Client: The target is 6,7-dimethyl-8-ribityllumazine synthase from Candidatus Falkowbacteria.

Target sequence: MKSNKKIKIAIVAANFYPGITGRLISGARTVLRTAGVLEKNITVQLVPGCFELPLACQKMAQRKTCDALIALGCAIRGETDHYTYIAQGMTHGIMDVMLKYDKPIGFGVILVDSRKLALARSGAKINYGAGAAQAALAILHNKE

Starting minibinder: SPLAANIKILKKYMRLVKKLIKKVEKKAKKSNDKELKKELKALKKYYDRLKDFLDFLQEEKKKENS

Predicted complex (target, then binder):
């Protein structure tokens, strides 16, 4: 296993649902710390909502001191205005940034029909933030 | 259409993740490394989440055609 002490990670988190976003950030940070990523090498950038994730990810991905990103957020159908447009625009934008800058972006955005499902995906057993952090590290470790 | 473009780029990303899963799977078999097995499990879960999201986008695209 390669050392993670020098890896620099940007967490970009949409804070429209602060309780859920906080749980996603906590899950991601726990994975990173357990894997040996130093706290000083983890940056957390908050944005108001999922619509703002692509630009913020792009700004972080442009930095030479950013090796990988983790995009976090939550949108709930029926509660989040323009849910479908946000999900579409966010997805395309994040994937474009990842391919343009050749940097992993772990995708940890909850897209669900209820708060109950959002809470279930940001809990102790299942945490999309933790999963996104694990994916970002795995992609970094296995790059050719 | 915007949804068609989103579906296309997501499928491209999913193919890259699937290739990575195969690469890690081979490494994990040869090394019997517990950390590689954890990475493999995480990548498979991640791929399944991307697949669920692809299904969502494809359902939204059907609404455009109705």
């Amino acid at each position: 296993m390669k050392s993670n002490k020098k890896i620099k990670i940007a967490i970009v988190a949409a804070n429209f649902y602060p309780g859920i976003t906080g749980r996603l950030i906590s899950g991601a940070r726990t994975v990173l710390r357990t894997a040996g990523v130093l706290e000083k090498n983890i940056t957390v950038q908050l944005v108001p909502g999922c619509f703002e994730l692509p630009l913020a990810c792009q700004k972080m991905a442009q930095r030479k001191t950013c090796d990988a990103l983790i995009a976090l957020g939550c949108a709930i159908r029926g509660e989040t205005d323009h849910y479908t447009y946000i999900a579409q625009g966010m997805t395309h934008g994040i994937m474009d940034v990842m391919l343009k800058y050749d940097k992993p972006i772990g995708f940890g955005v909850i897209l669900v029909d209820s708060r109950k499902l959002a809470l279930a995906r940001s809990g102790a057993k299942i945490n999309y933030g933790a999963g996104a952090a694990q994916a970002a590290l795995a992609i970094l470790h296995n790059k050719e | 259409s915007p949804l068609a473009a989103n579906i296309k780029i997501l499928k491209k990303y999913m193919r890259l993740v699937k290739k990575l899963i195969k690469k890690v799977e081979k490494k994990a078999k040869k090394s019997n490394d517990k950390e590689l097995k954890k990475e493999l499990k995480a990548l498979k879960k991640y791929y399944d989440r991307l697949k669920d999201f692809l299904d969502f986008l494809q359902e939204e695209k059907k609404k455009e055609n109705s």

Consultant: All structures and binding effects discussed here are inferred by computation rather than measured.

Client: The first step makes the binder substitutions L20F and E39P. Should that be considered a downgrade from the start?

Consultant: Yes, a predicted downgrade. Position 20 in helix 1 gains bulk, and position 39 in helix 2 gains proline, which tends to disrupt helices. Neither design has a reliable placement on the target, so contacts cannot explain the result. The starting design remains the template, the best so far, on which we build.

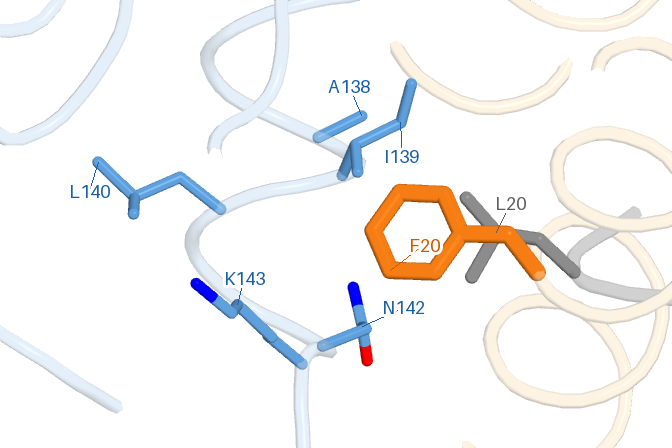
L20F near target A138, I139 and N142, with the old side chain gray, the new one orange and target residues blue. These views use one predicted model apiece and draw its polar contacts as dashes; the text follows the consensus of the predictions, so the two can differ.

Client: Does E39D make this a better binder?

Consultant: Yes, a far better one in the prediction. The binder now settles into a definite position, with D39 resting against target A138 and H141 and hydrogen bonding to H141 and N142. Aspartate keeps glutamate's charge but is one carbon shorter, which probably puts the carboxylate at a suitable distance from those polar partners. E39D enters the template.

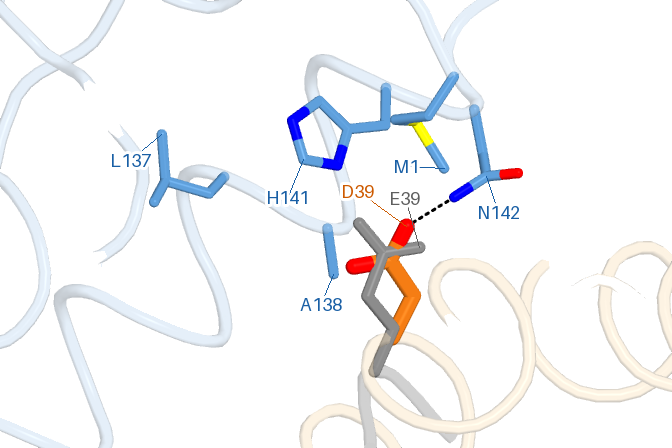
E39D beside target A138, H141 and N142.

Client: In what direction, if any, would K23R move binding?

Consultant: Predicted binding stays about level. In helix 1, K23 only grazes target N142 and E144, whereas arginine hydrogen bonds to the N142 backbone and forms a salt bridge with E144. These links bring no clear benefit, perhaps because water competes for them at the end of the target chain. The template keeps K23.

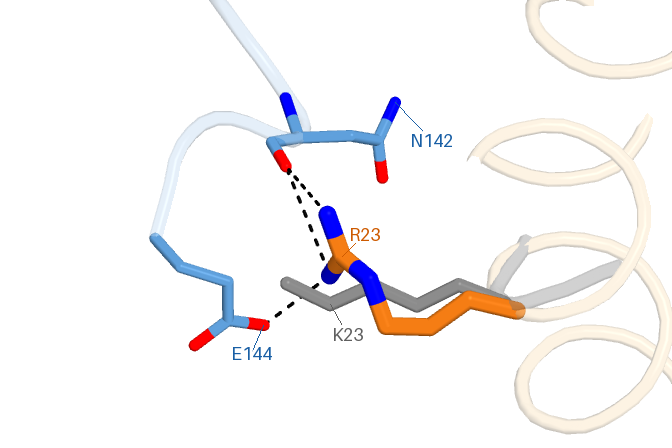
K23R with target N142 and E144.

Client: Is D39N a downgrade from the template?

Consultant: Yes, a large predicted downgrade. D39 hydrogen bonds to target H141 and N142, while the asparagine variant cannot be placed with any certainty. The two side chains are nearly the same size, so length alone seems insufficient. The negative charge, or having two oxygens to accept hydrogen bonds, probably matters too.

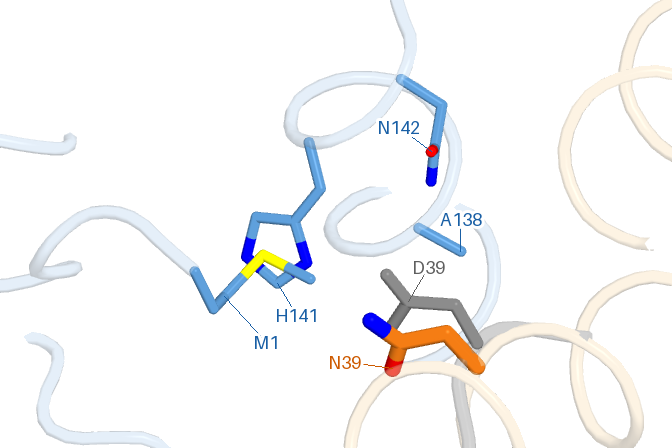
D39N laid onto the template's pose, near target A138, H141 and N142.

Client: Does L20F on its own improve the binder?

Consultant: No, it is predicted to bind worse. Both side chains sit against target I139 and N142, so the ring finds no new partner. Binder K23 and K27 gain hydrogen bonds to target N142, while binder E60 loses its bond to target T84. The extra bulk may shift how the helices sit. L20 stays.

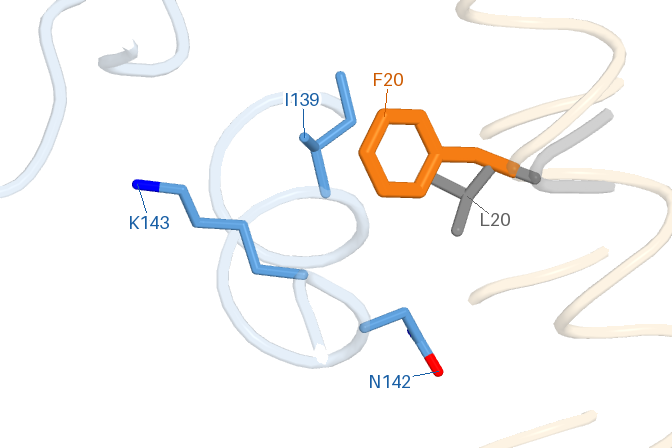
L20F next to target I139, N142 and K143.

Client: Which way, if at all, does N6R move binding?

Consultant: Downward, by prediction. N6, early in helix 1, lies against target Q88 and H92 and hydrogen bonds to the Q88 backbone. Arginine bonds to both residues, and binder Y46 and L57 gain contacts, but binder E60 loses its links to target R77 and T84. Accommodating the long side chain may cost more than it returns, and the template keeps N6.

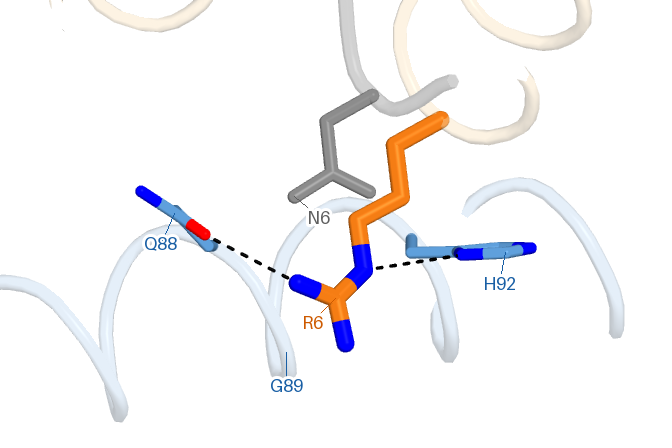
N6R alongside target Q88, G89 and H92.

Client: Should P2M with E35K count as a downgrade?

Consultant: No, the prediction is essentially a lateral move. Binder P2 has no lasting contact, and methionine merely brushes target Q88. In helix 2, position 35 trades target M1 for H141. Even with a charge reversed, these seem to be tolerant positions at the edge of the interface. Neither substitution is kept.

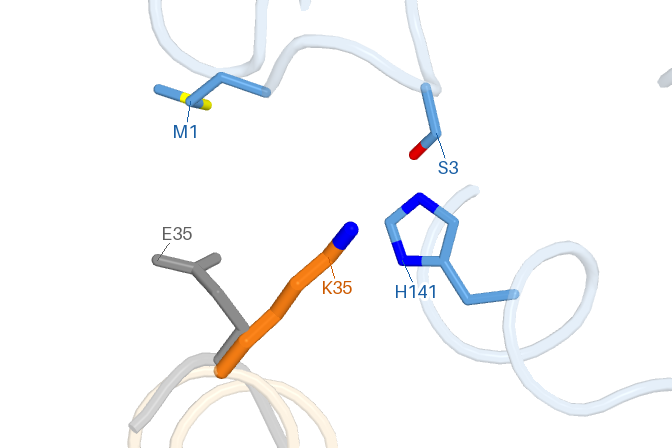
E35K near target M1, S3 and H141.

Client: Does Y13F make for a better binder?

Consultant: No, a worse one is expected. Either ring in this helix 1 position rests on target M95 and M98, so the local contacts do not explain why removing the hydroxyl hurts. Farther away, binder K23 settles against target E144, and binder E60 loses its hydrogen bond to target T84. Tyrosine stays.

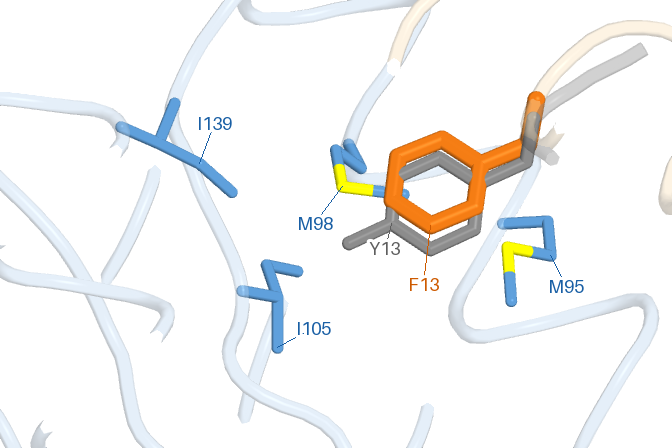
Y13F among target M95, M98, I105 and I139.

Client: In what direction would K23Y with R49E take binding?

Consultant: Sharply downward in the prediction, leaving no dependable bound arrangement. In the template, K23 hardly reaches the target, but R49 in helix 2 hydrogen bonds to the backbone of target F107 and lies against Y128. Glutamate is shorter and cannot donate hydrogen bonds as arginine does. That is a plausible cause, though this step does not separate the two substitutions.

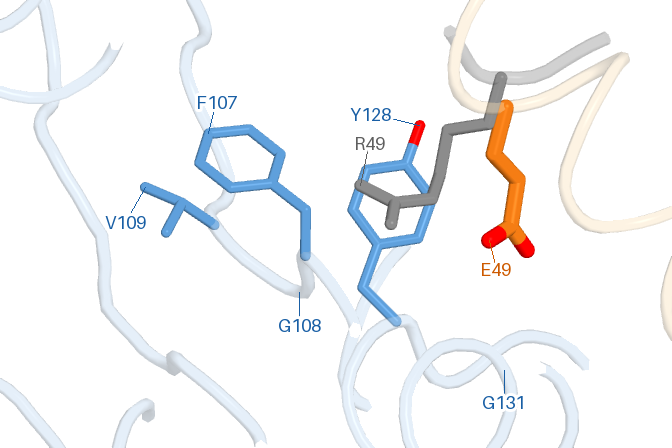
R49E with target F107, Y128 and G131.

Client: Would K23A with L43F be a downgrade?

Consultant: Yes, a severe one as modelled, with no clear placement. Alanine gives up binder K23's faint contact with target N142 and E144. L43, in helix 2, sits against the small target A138, where the helices may approach too closely for a phenylalanine ring. Either substitution could contribute, and both are dropped.

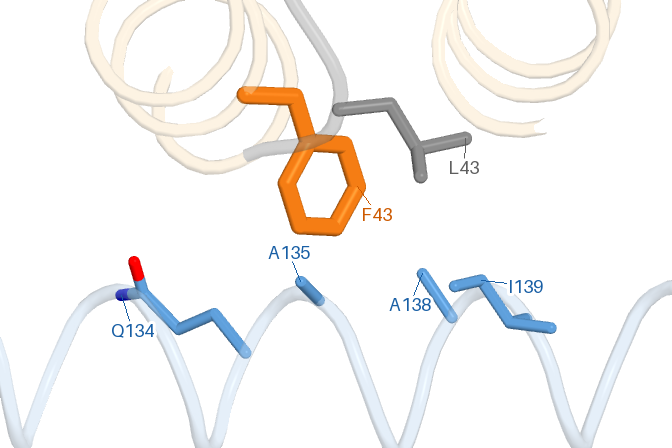
L43F beside target Q134, A135, A138 and I139.

Client: Is the binder any better with N6Y?

Consultant: No, it is predicted to be far worse. N6 fits against target Q88 and H92, while the tyrosine variant has no trustworthy position on the target. Together with N6R, this suggests that the site has little room for large side chains.

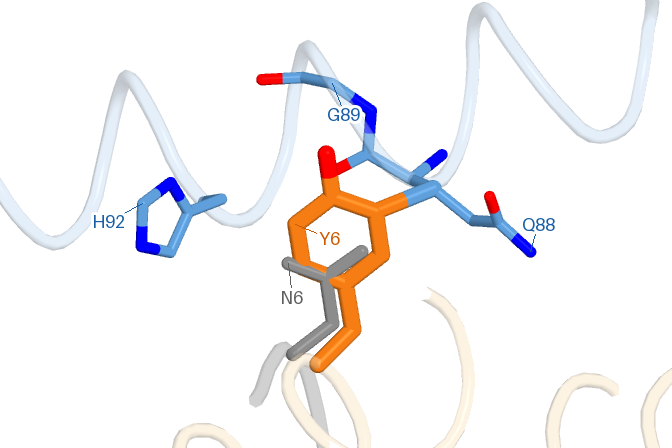
N6Y near target Q88, G89 and H92.

Client: Where, if anywhere, does E60L move binding?

Consultant: Computed binding stays put. E60, late in helix 2, forms a salt bridge with target R77 and a hydrogen bond with T84, whereas leucine simply leans on T84. Those polar links appear replaceable, which cautions against blaming earlier setbacks on the lost T84 bond alone. The template retains E60.

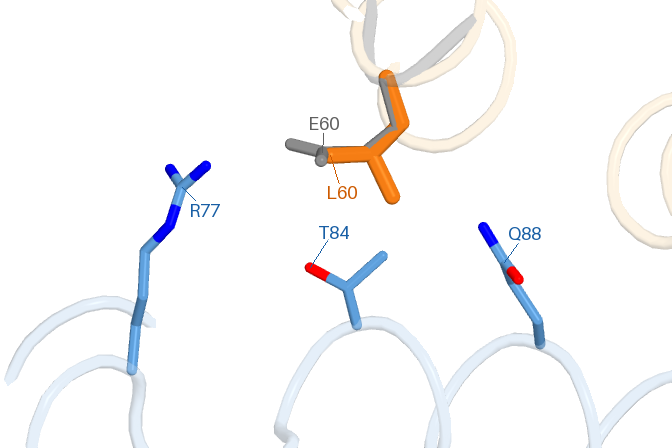
E60L with target R77, T84 and Q88.

Client: Should the combination of E35L, D39L and R49D be considered a downgrade?

Consultant: Yes, a large predicted one, and the binder's placement becomes uncertain. The original side chains meet target M1 from position 35, A138, H141 and N142 from 39, and F107 and Y128 from 49. Leucine cannot reproduce D39's hydrogen bonds, and aspartate lacks R49's reach and positive charge. Given D39N, losing D39 might suffice, but the effects are not isolated.

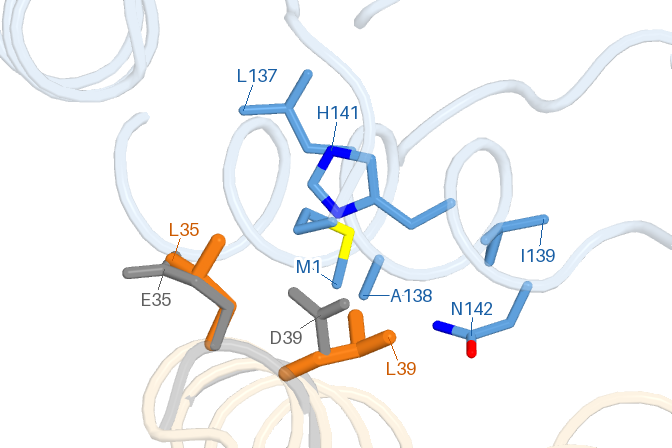
D39L and E35L laid onto the template's pose, near target M1, A138, H141 and N142.

Client: Do L20V, D39E and L43N together make a better binder?

Consultant: No, a much worse one by prediction, with no settled pose. In the template, all three positions meet the target helix that carries A138, I139 and N142. Valine shortens one nonpolar contact, asparagine makes another polar, and glutamate restores the starting length at 39. That reversal is a natural suspect, although all three may contribute.

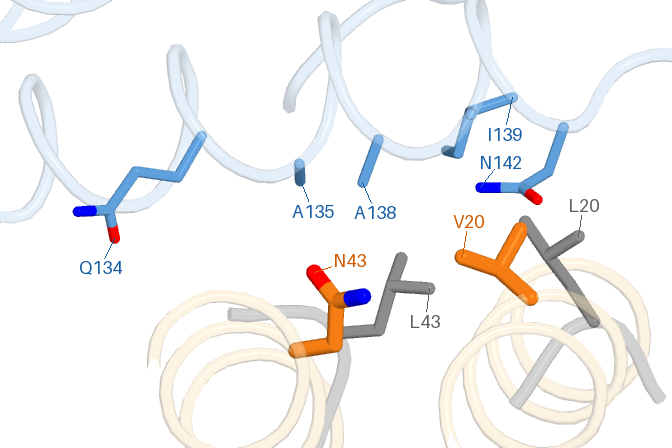
L20V and L43N along target A135, A138, I139 and N142.

Client: In what direction would N6V with K12R move binding?

Consultant: Upward, in the prediction. Valine gives up N6's hydrogen bond to the target backbone and nestles against target Q88 and T91, consistent with a preference for compact side chains there. R12 just reaches target L99, where K12 has no stable contact, and binder R49 gains a hydrogen bond to the backbone of target Y128. The credit cannot be divided, and both substitutions join the template.

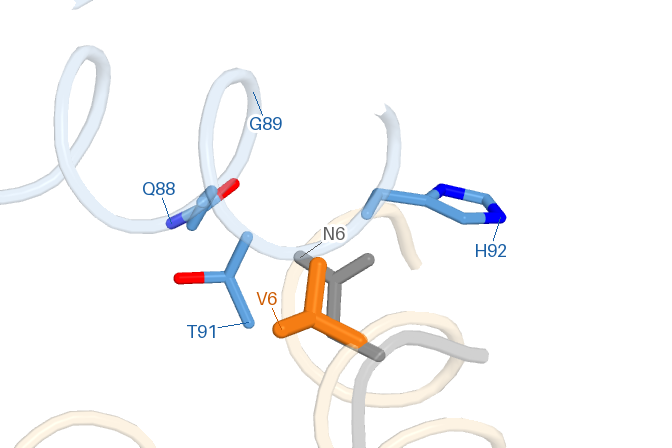
N6V beside target Q88, T91 and H92.

Client: Is the variant with V6T, L16A and K23R a downgrade from that template?

Consultant: No, a predicted upgrade. Threonine keeps valine's branched shape and its contacts with target Q88 and T91, while adding hydrogen bonds to Q88 and H92. A16 loses only leucine's light touch on target L99. R23 again bonds to the target's N142 backbone and pairs with E144. Since K23R alone is neutral in an earlier template, threonine is an appealing explanation, but an unproven one. All three carry forward.

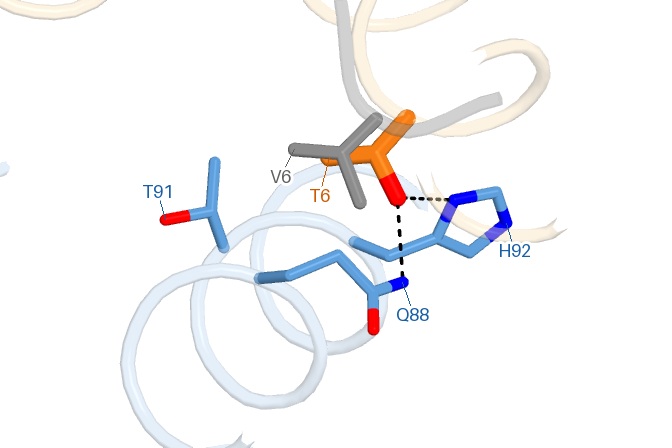
V6T with target Q88, T91 and H92.

Client: Does F53L make this a better binder?

Consultant: Yes, it is predicted to. F53, in helix 2, touches target T91, F107 and L111. Leucine keeps only F107, but binder L57 now reaches target Q88. The smaller side chain may let the helix seat more comfortably, despite having fewer partners itself. F53L joins the template.

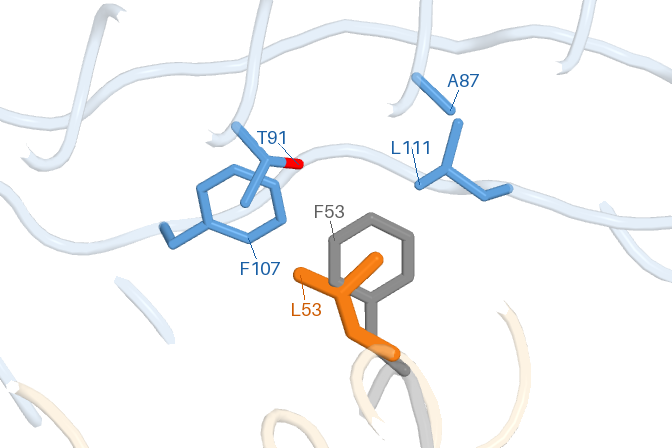
F53L among target A87, T91, F107 and L111.

Client: Which way would L20F move binding in this template?

Consultant: Downward, as computed. Phenylalanine again meets the same target residues as leucine, I139 and N142. The contacts show no clear cause, but the repeated result suggests that leucine's shape suits this patch better than a broad, rigid ring. L20 stays.

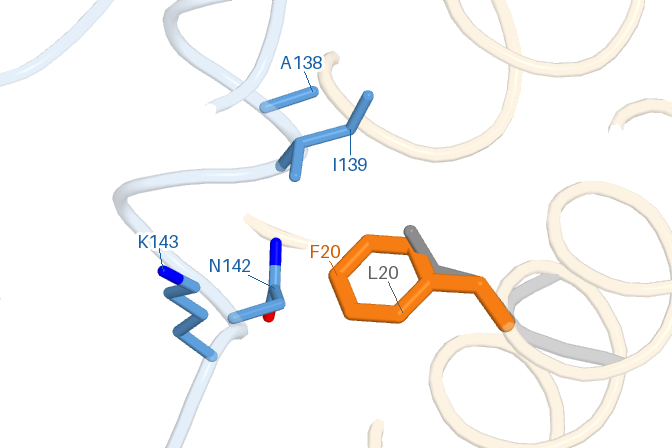
L20F near target A138, I139, N142 and K143.

Client: Which design is best overall?

Consultant: The one carrying N6T, K12R, L16A, K23R, E39D and F53L relative to the start. It is predicted to bind far better than the starting design, with a confidently modelled interface.

Its sequence: SPLAATIKILKRYMRAVKKLIKRVEKKAKKSNDKELKKDLKALKKYYDRLKDLLDFLQEEKKKENS

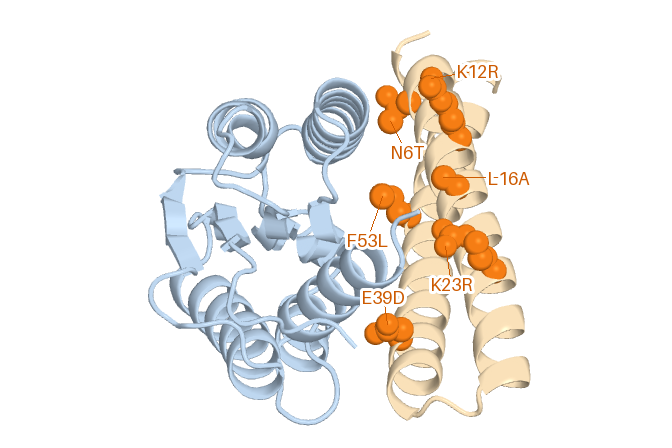
The whole final complex, with the target pale blue, the binder pale orange and side chains that differ from the start as orange spheres.

Client: What does this target want from a binder?

Consultant: The predictions most clearly favor aspartate at binder position 39, hydrogen bonding to target H141 and N142. Even glutamate and asparagine do far worse. At position 6, facing target Q88, T91 and H92, they favor a compact residue, with threonine offering both fit and hydrogen bonds. They prefer leucine to phenylalanine at 20, against target I139, and at 53, against target F107, and tyrosine to phenylalanine at 13, over target M95 and M98.

The best design also keeps binder L43 against target A138, binder R49 against target Y128, and binder Y46 bonded to the target backbone at I105 and F107, though no step isolates their contributions. Binder positions 2, 23, 35 and 60 look more forgiving. The predictions argue against bulk at 6 and 20, against replacing D39 and, less certainly, against an acidic residue at 49 or an aromatic or polar one at 43. Overall, they favor side chains of suitable size and chemistry over those that merely add contacts.